# Substitutions in a nanobody against a CENP-V/GFA domain-containing protein

The target was a CENP-V/GFA domain-containing protein from Ascomycota: MRTGYCEVPHTDRGNHSVAGIVTDEFLDFSASRGNDLRQAGLTNGCKWCLCVSRWKEAFDARTGDADPKVPKVVLRATNESALKGVPIDALTKFAVDAEAPNATSSS

The starting nanobody, numbered sequentially along its chain: DVQLQESGGGLVQAGGSLRLSCAASGSIDDFYVGGWWRQAPGKEREFVARIIYDGTTHLADSVKGRFTISIDSAENTLALQMNRLKPEDTAVYYCFAIDDGNYWGQGTQVTVSS

Nothing here was measured experimentally; the structures and the effects on binding are all computational predictions.

1. With threonine 56 to asparagine and threonine 57 to isoleucine, both in CDR2, the binder was predicted to hold the target less avidly. Thr56 had rested against target Arg2, whereas the asparagine only grazed target Met1 and Arg2. Position 57 made no stable contact in either form. The lost packing was a plausible cause, though the two substitutions were not separated. The starting design was kept.

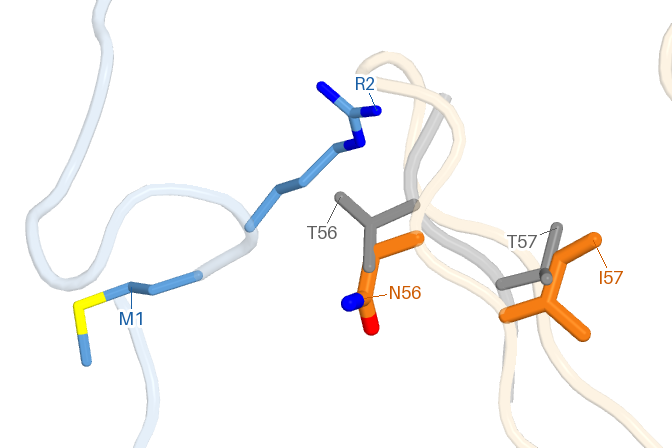
Threonine 56 to asparagine and threonine 57 to isoleucine, with old side chains in gray, new ones in orange, and target Met1 and Arg2 in blue. Dashes in these pictures mark polar contacts in a single prediction; only those that persist from model to model count as bonds in the text.

2. Tyrosine 32 to proline in CDR1, together with arginine 50 to leucine in CDR2, came out as strongly affinity-reducing in the prediction. Tyr32 had lain against target His16 and Trp48, hydrogen bonding to Trp48 and the Cys49 backbone. Binder Arg50 had bonded to the backbone of target Ala40 and packed against Ala40 and Trp48. Neither new side chain could supply those hydrogen bonds, but the candidate could not be placed reliably on the target, so its contacts were unknown. It was dropped.

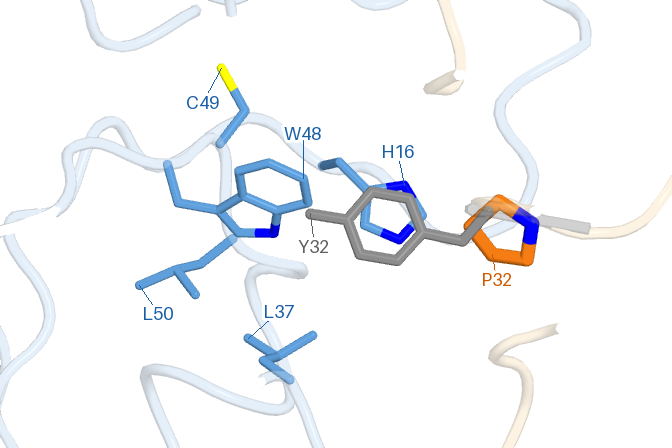
Tyrosine 32 to proline, with the variant laid onto the earlier pose beside target His16, Leu37, Trp48, Cys49 and Leu50.

3. The complex bearing isoleucine 52 to tyrosine in CDR2 and glycine 101 to arginine in CDR3 was modelled as tighter than the starting one. Tyr52 kept the packing against target Trp48 and added a hydrogen bond to the Ala40 backbone. Gly101 had only brushed target Gly34, and the arginine sat near target Arg54, ordinarily an unfavorable pairing of charges. Elsewhere, binder Asp99 gained a backbone hydrogen bond to target His16, and binder Asn102 gained a main-chain bond with target Gly34 and contact with Asn35. Binder Tyr32 and Trp37 lost their bonds to the target backbone, and binder Phe47 left target Ala40. Neither substitution could be credited alone, and both were carried forward.

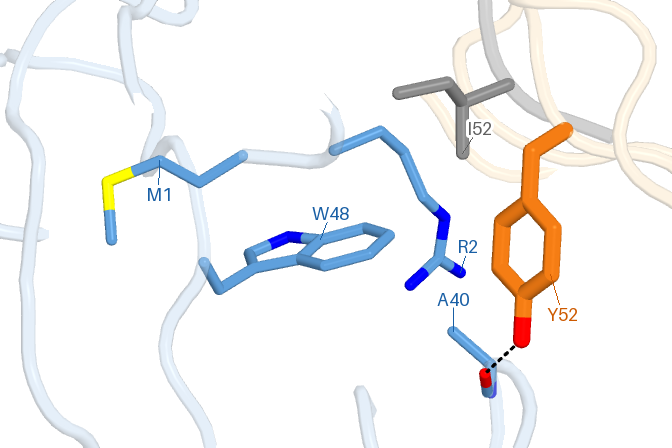
Isoleucine 52 to tyrosine, with target Met1, Arg2, Ala40 and Trp48.

4. In the model, aspartate 100 to histidine in CDR3 probably lowered affinity relative to the best design so far. The backbone hydrogen bond to target Arg54 survived and the ring gained contact with target Cys51, while binder Asn102 came away from target Asn35. Giving up a negative charge near an arginine may have cost more than the ring returned. Asp100 stayed.

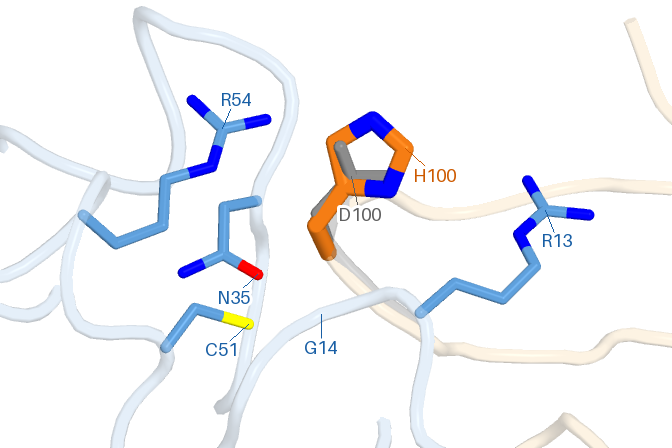
Aspartate 100 to histidine, among target Arg13, Gly14, Asn35, Cys51 and Arg54.

5. Tyrosine 52 to threonine in CDR2 and aspartate 99 to glutamine in CDR3 were together predicted to disfavor binding heavily. Thr52 still touched target Trp48 but lacked the bond to the Ala40 backbone. Gln99 removed a like-charge pairing with target Asp12, yet lost the backbone bond to His16 and found no lasting partner. The binder shifted, its framework residues Trp37 and Phe47 gaining contacts while its Val33, Ile98 and Asp100 lost theirs with target Ala40, Gln39 and Arg54, respectively. Either substitution could have driven this, and neither was kept.

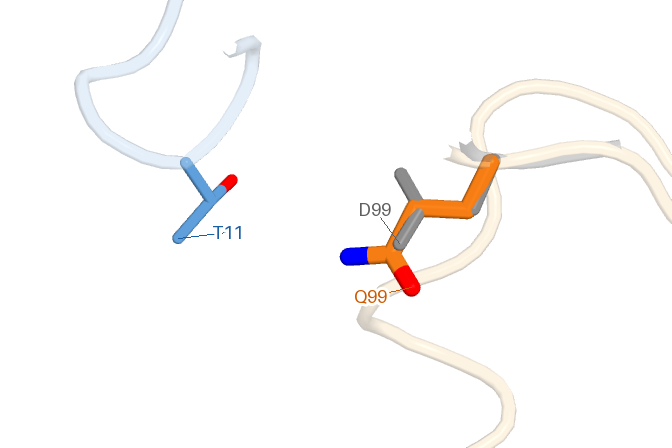
Aspartate 99 to glutamine near target Thr11, with the old binder laid onto the new pose.

6. With asparagine 102 to phenylalanine in CDR3, the binder was expected to bind far less avidly. Asn102 had hydrogen bonded to target Gln39 and the backbones of Gly34 and Asp36. The phenyl ring lay against target Leu37 and Ala40 instead, and all those bonds disappeared. Binder Phe47 and Arg50 picked up packing, but Tyr32 and Val33 lost some, and the salt bridge from binder Asp30 to target Arg13 broke. Hydrophobic bulk was apparently a poor exchange for an amide fitted to a polar loop, and the candidate was discarded.

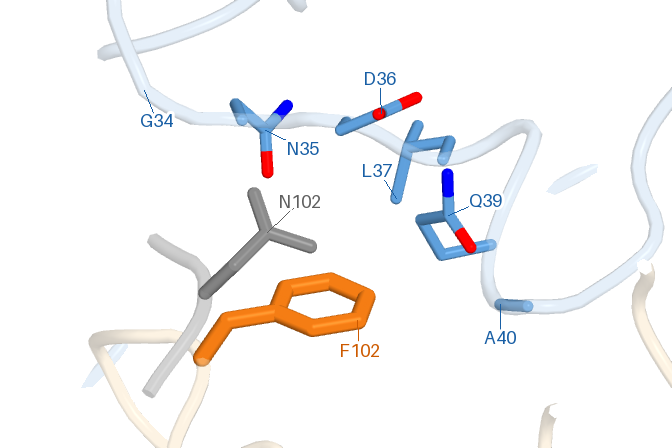
Asparagine 102 to phenylalanine, with target Gly34, Asn35, Asp36, Leu37, Gln39 and Ala40.

7. Aspartate 99 to leucine in CDR3 was computed to be affinity-reducing. The leucine preserved the backbone hydrogen bond to target His16 and removed the negative charge near target Asp12, which might have been expected to help. The contacts did not explain this result. Asp99 was retained.

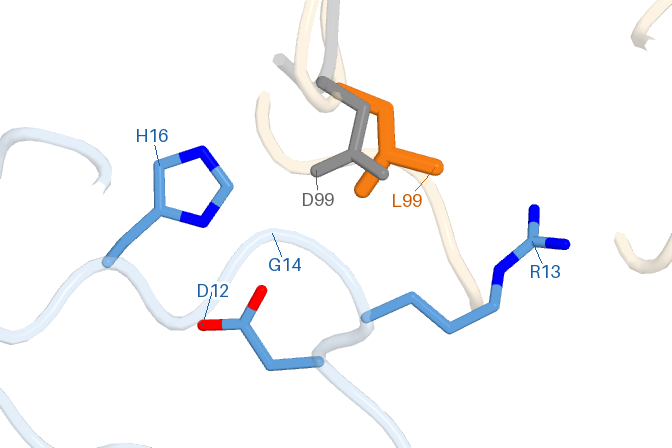
Aspartate 99 to leucine, beside target Asp12, Arg13, Gly14 and His16.

8. The complex carrying arginine 50 to leucine, this time alone, was predicted to be looser than with the best design so far. Leucine still packed against target Ala40 but could not hydrogen bond to its backbone. A new bond from framework Trp104 to target Gln39 evidently did not compensate. This suggested that packing was only part of the job of Arg50, which remained in place.

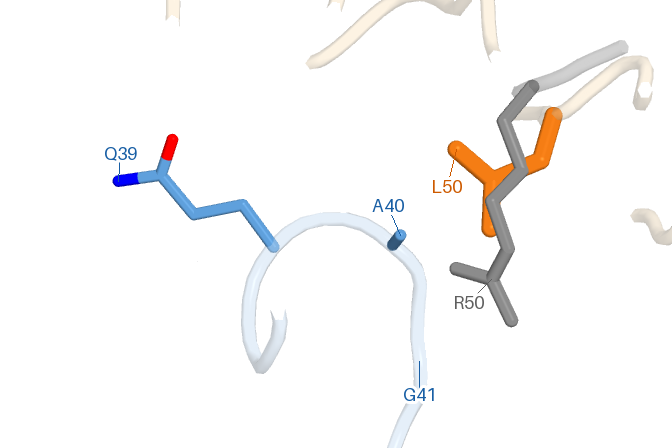
Arginine 50 to leucine, with target Gln39, Ala40 and Gly41.

9. According to the model, aspartate 100 to tyrosine probably lowered affinity sharply. Like the histidine before it, the tyrosine reached target Cys51 and kept the backbone bond to Arg54. Binder Asn102 again lost contact with target Asn35, while binder Tyr52 gained some with target Ala40. Two different rings had now fared poorly, the larger one more so, hinting that the site preferred a small or acidic residue. The substitution was not adopted.

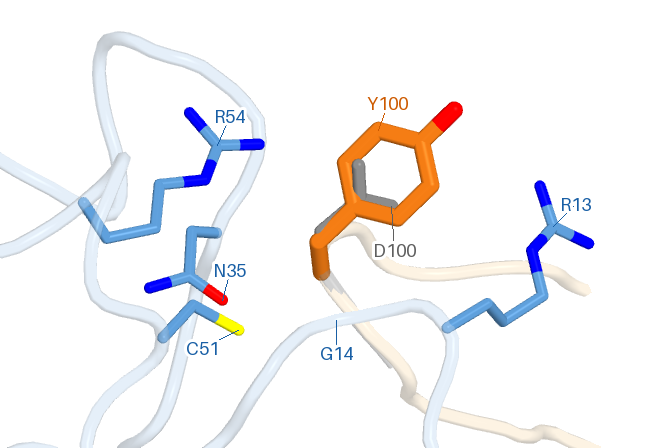
Aspartate 100 to tyrosine, among target Arg13, Gly14, Asn35, Cys51 and Arg54.

10. Phenylalanine 96 to isoleucine, at the base of CDR3, was predicted to favor binding. Both side chains packed against target Gln39, and the only other change was that binder Asn102 lost its contact with target Asn35, which therefore seemed dispensable. The smaller, branched residue may have fitted more comfortably beside Gln39, but the contacts offered no clear reason. This candidate became the best design so far.

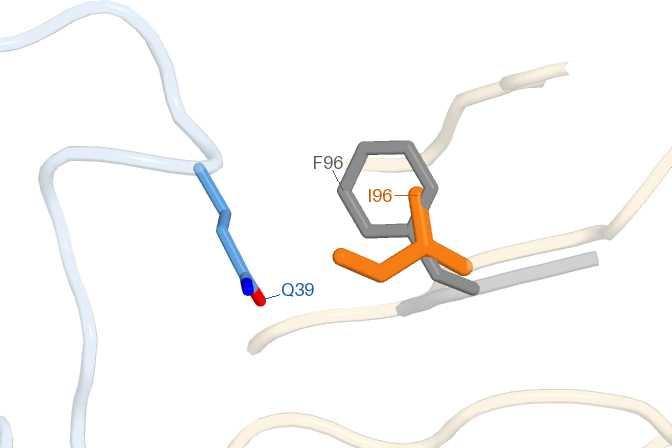
Phenylalanine 96 to isoleucine, next to target Gln39.

11. With arginine 101 to glycine and asparagine 102 to serine, the modelled binder bound far less avidly. Gly101 relieved the like-charge pairing with target Arg54 and only skimmed the surface. Ser102 kept hydrogen bonds to target Gly34, Asp36 and Gln39 but no longer packed against Asp36. That loss, or a more flexible CDR3 with glycine in it, may have contributed, although the contact changes looked modest for so large an effect. Both substitutions were set aside.

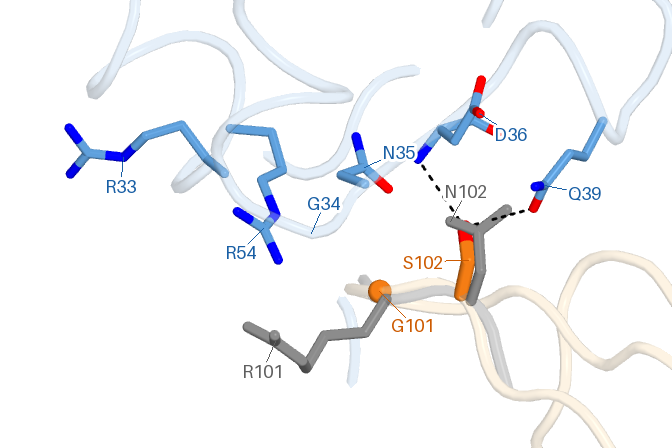
Arginine 101 to glycine and asparagine 102 to serine, with target Arg33 through Asp36, Gln39 and Arg54.

12. Tyrosine 53 to arginine in CDR2 was affinity-enhancing in the calculation. Tyr53 had touched the target in the starting complex but had no persistent contact by this stage. The arginine formed a salt bridge with target Asp12, lay along Pro9 and Asp12, and hydrogen bonded to the Glu7 backbone. A long, positive side chain seemed well matched to this acidic stretch of loop, and Arg53 was carried forward.

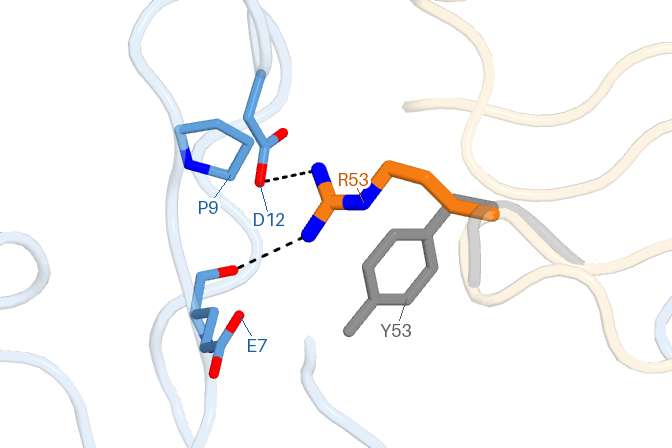
Tyrosine 53 to arginine, with target Glu7, Pro9 and Asp12.

13. The complex bearing asparagine 102 to valine was predicted to be much looser than with the best design so far. Valine retained the main-chain bond with target Gly34 and packed against Asp36 and Gln39, but the hydrogen bonds to those two residues were gone. Binder Val33 also lost touch with target Ala40. Since valine is close to asparagine in size, the missing polar group looked the likelier cause than bulk. Asn102 stayed.

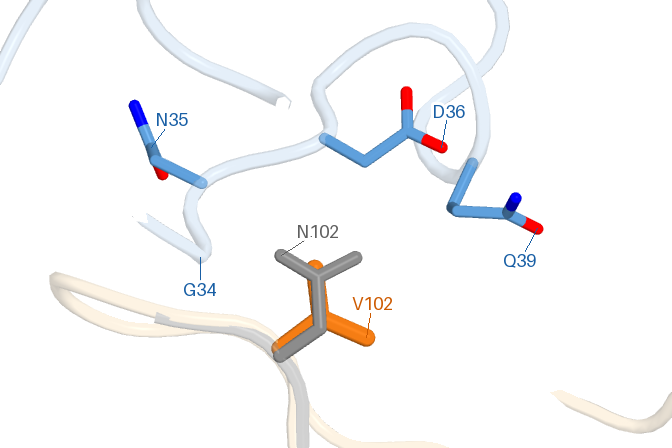
Asparagine 102 to valine, beside target Gly34, Asn35, Asp36 and Gln39.

14. In the model, aspartate 30 to asparagine in CDR1 with arginine 50 to lysine in CDR2 probably lowered affinity a great deal. Asn30 still touched target Arg13 but could not form the salt bridge. Lys50 kept the bond to the target Ala40 backbone and lost the packing there, while binder Val33 and Tyr52 also let go of Ala40. New bonds from framework Trp37 and Trp104 to target Gln39 did not appear to make up the difference. Each substitution, though conservative, removed an interaction, so the blame could not be assigned. Neither was retained.

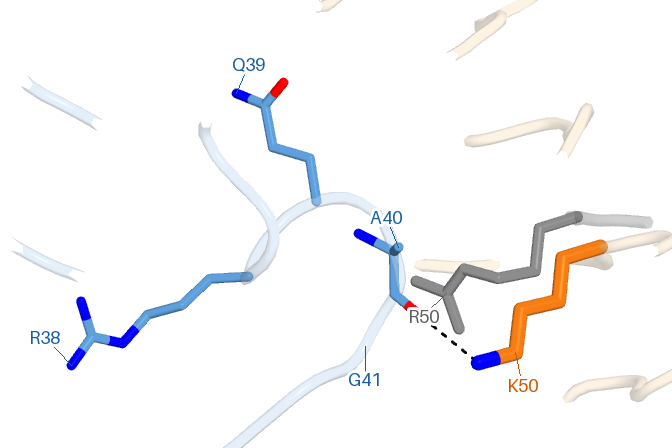
Arginine 50 to lysine, with target Arg38, Gln39, Ala40 and Gly41.

15. Aspartate 54 to leucine in the binder's CDR2 was computed to disfavor binding. The aspartate had both packed against target Arg2 and formed a salt bridge with it, whereas leucine managed only a hydrogen bond through its backbone. The charge pair was most likely what mattered, and Asp54 was kept.

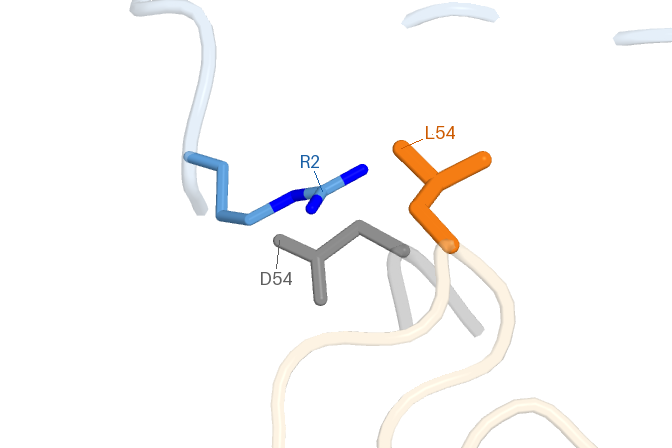
Aspartate 54 to leucine, next to target Arg2.

16. With asparagine 102 to serine on its own, the binder was predicted to bind less avidly. Serine held the hydrogen bond to target Gln39 but lost the contacts with Gly34 and Asp36, and binder Asp30 lost its salt bridge to target Arg13. The penalty was milder than for phenylalanine or valine, as though a short polar side chain did part of the asparagine's work. The best design so far was unchanged.

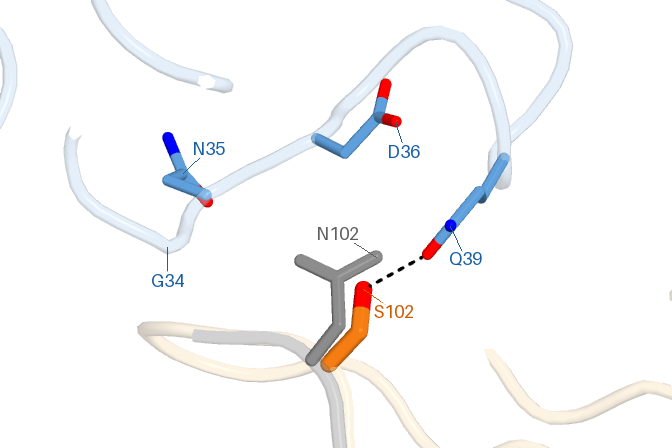
Asparagine 102 to serine, with target Gly34, Asn35, Asp36 and Gln39.

17. Arginine 50 to isoleucine with arginine 101 to serine was predicted to be affinity-reducing. Ser101 replaced the like-charge pairing at target Arg54 with a hydrogen bond, and binder Trp104 gained one to target Gln39. Ile50 packed against target Ala40 without bonding to its backbone, just as leucine had. That resemblance pointed to position 50, though the serine's own effect was not isolated. The pair was dropped.

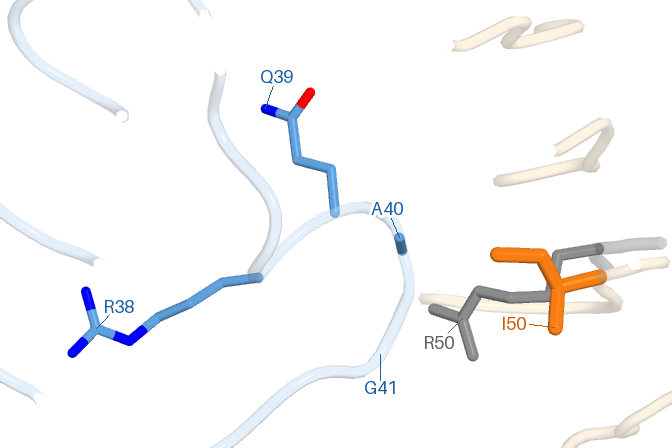
Arginine 50 to isoleucine, beside target Arg38, Gln39, Ala40 and Gly41.

The best design overall was candidate 12, which combined isoleucine 52 to tyrosine, tyrosine 53 to arginine, phenylalanine 96 to isoleucine and glycine 101 to arginine. It was predicted to bind far better than the starting nanobody, and its interface was modelled with confidence.

Its sequence was: DVQLQESGGGLVQAGGSLRLSCAASGSIDDFYVGGWWRQAPGKEREFVARIYRDGTTHLADSVKGRFTISIDSAENTLALQMNRLKPEDTAVYYCIAIDDRNYWGQGTQVTVSS

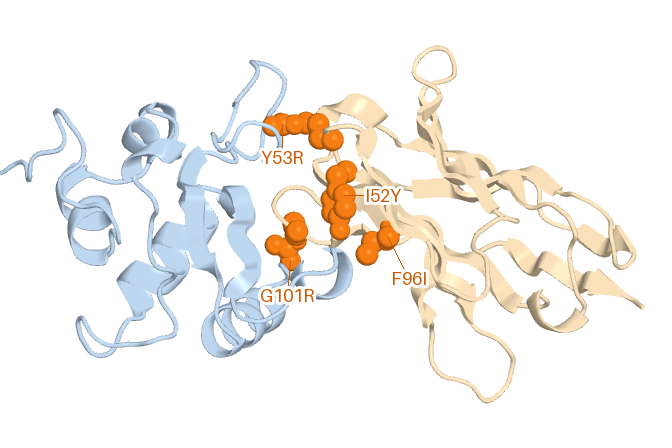
The whole final complex, with the target in pale blue, the binder in pale orange and the side chains that differ from the start as orange spheres.

The predictions favored a binder that surrounded target Gln39, Ala40 and Trp48 with aromatic and aliphatic side chains, here Tyr32, Val33, Trp37, Tyr52, Ile96, Ile98 and Trp104, with isoleucine preferred to phenylalanine at 96. They also favored hydrogen bonds to the target's backbone. Binder position 102 did best as asparagine, linking target Gly34, Asp36 and Gln39, and position 50 as arginine, which both packed against Ala40 and bonded to it. Binder Tyr52 added another bond there, although it was never tested alone. Around this core, complementary charges were preferred: binder Arg53 for target Asp12, binder Asp54 for target Arg2 and, less certainly, binder Asp30 for target Arg13.

The predictions went against hydrophobic replacements at binder positions 50, 54, 99 and 102, and against rings at 100. Nor did they reward removing the apparent charge conflicts at binder Asp99 and Arg101. Every candidate that did so fared worse, though Arg101 was only ever changed alongside another residue.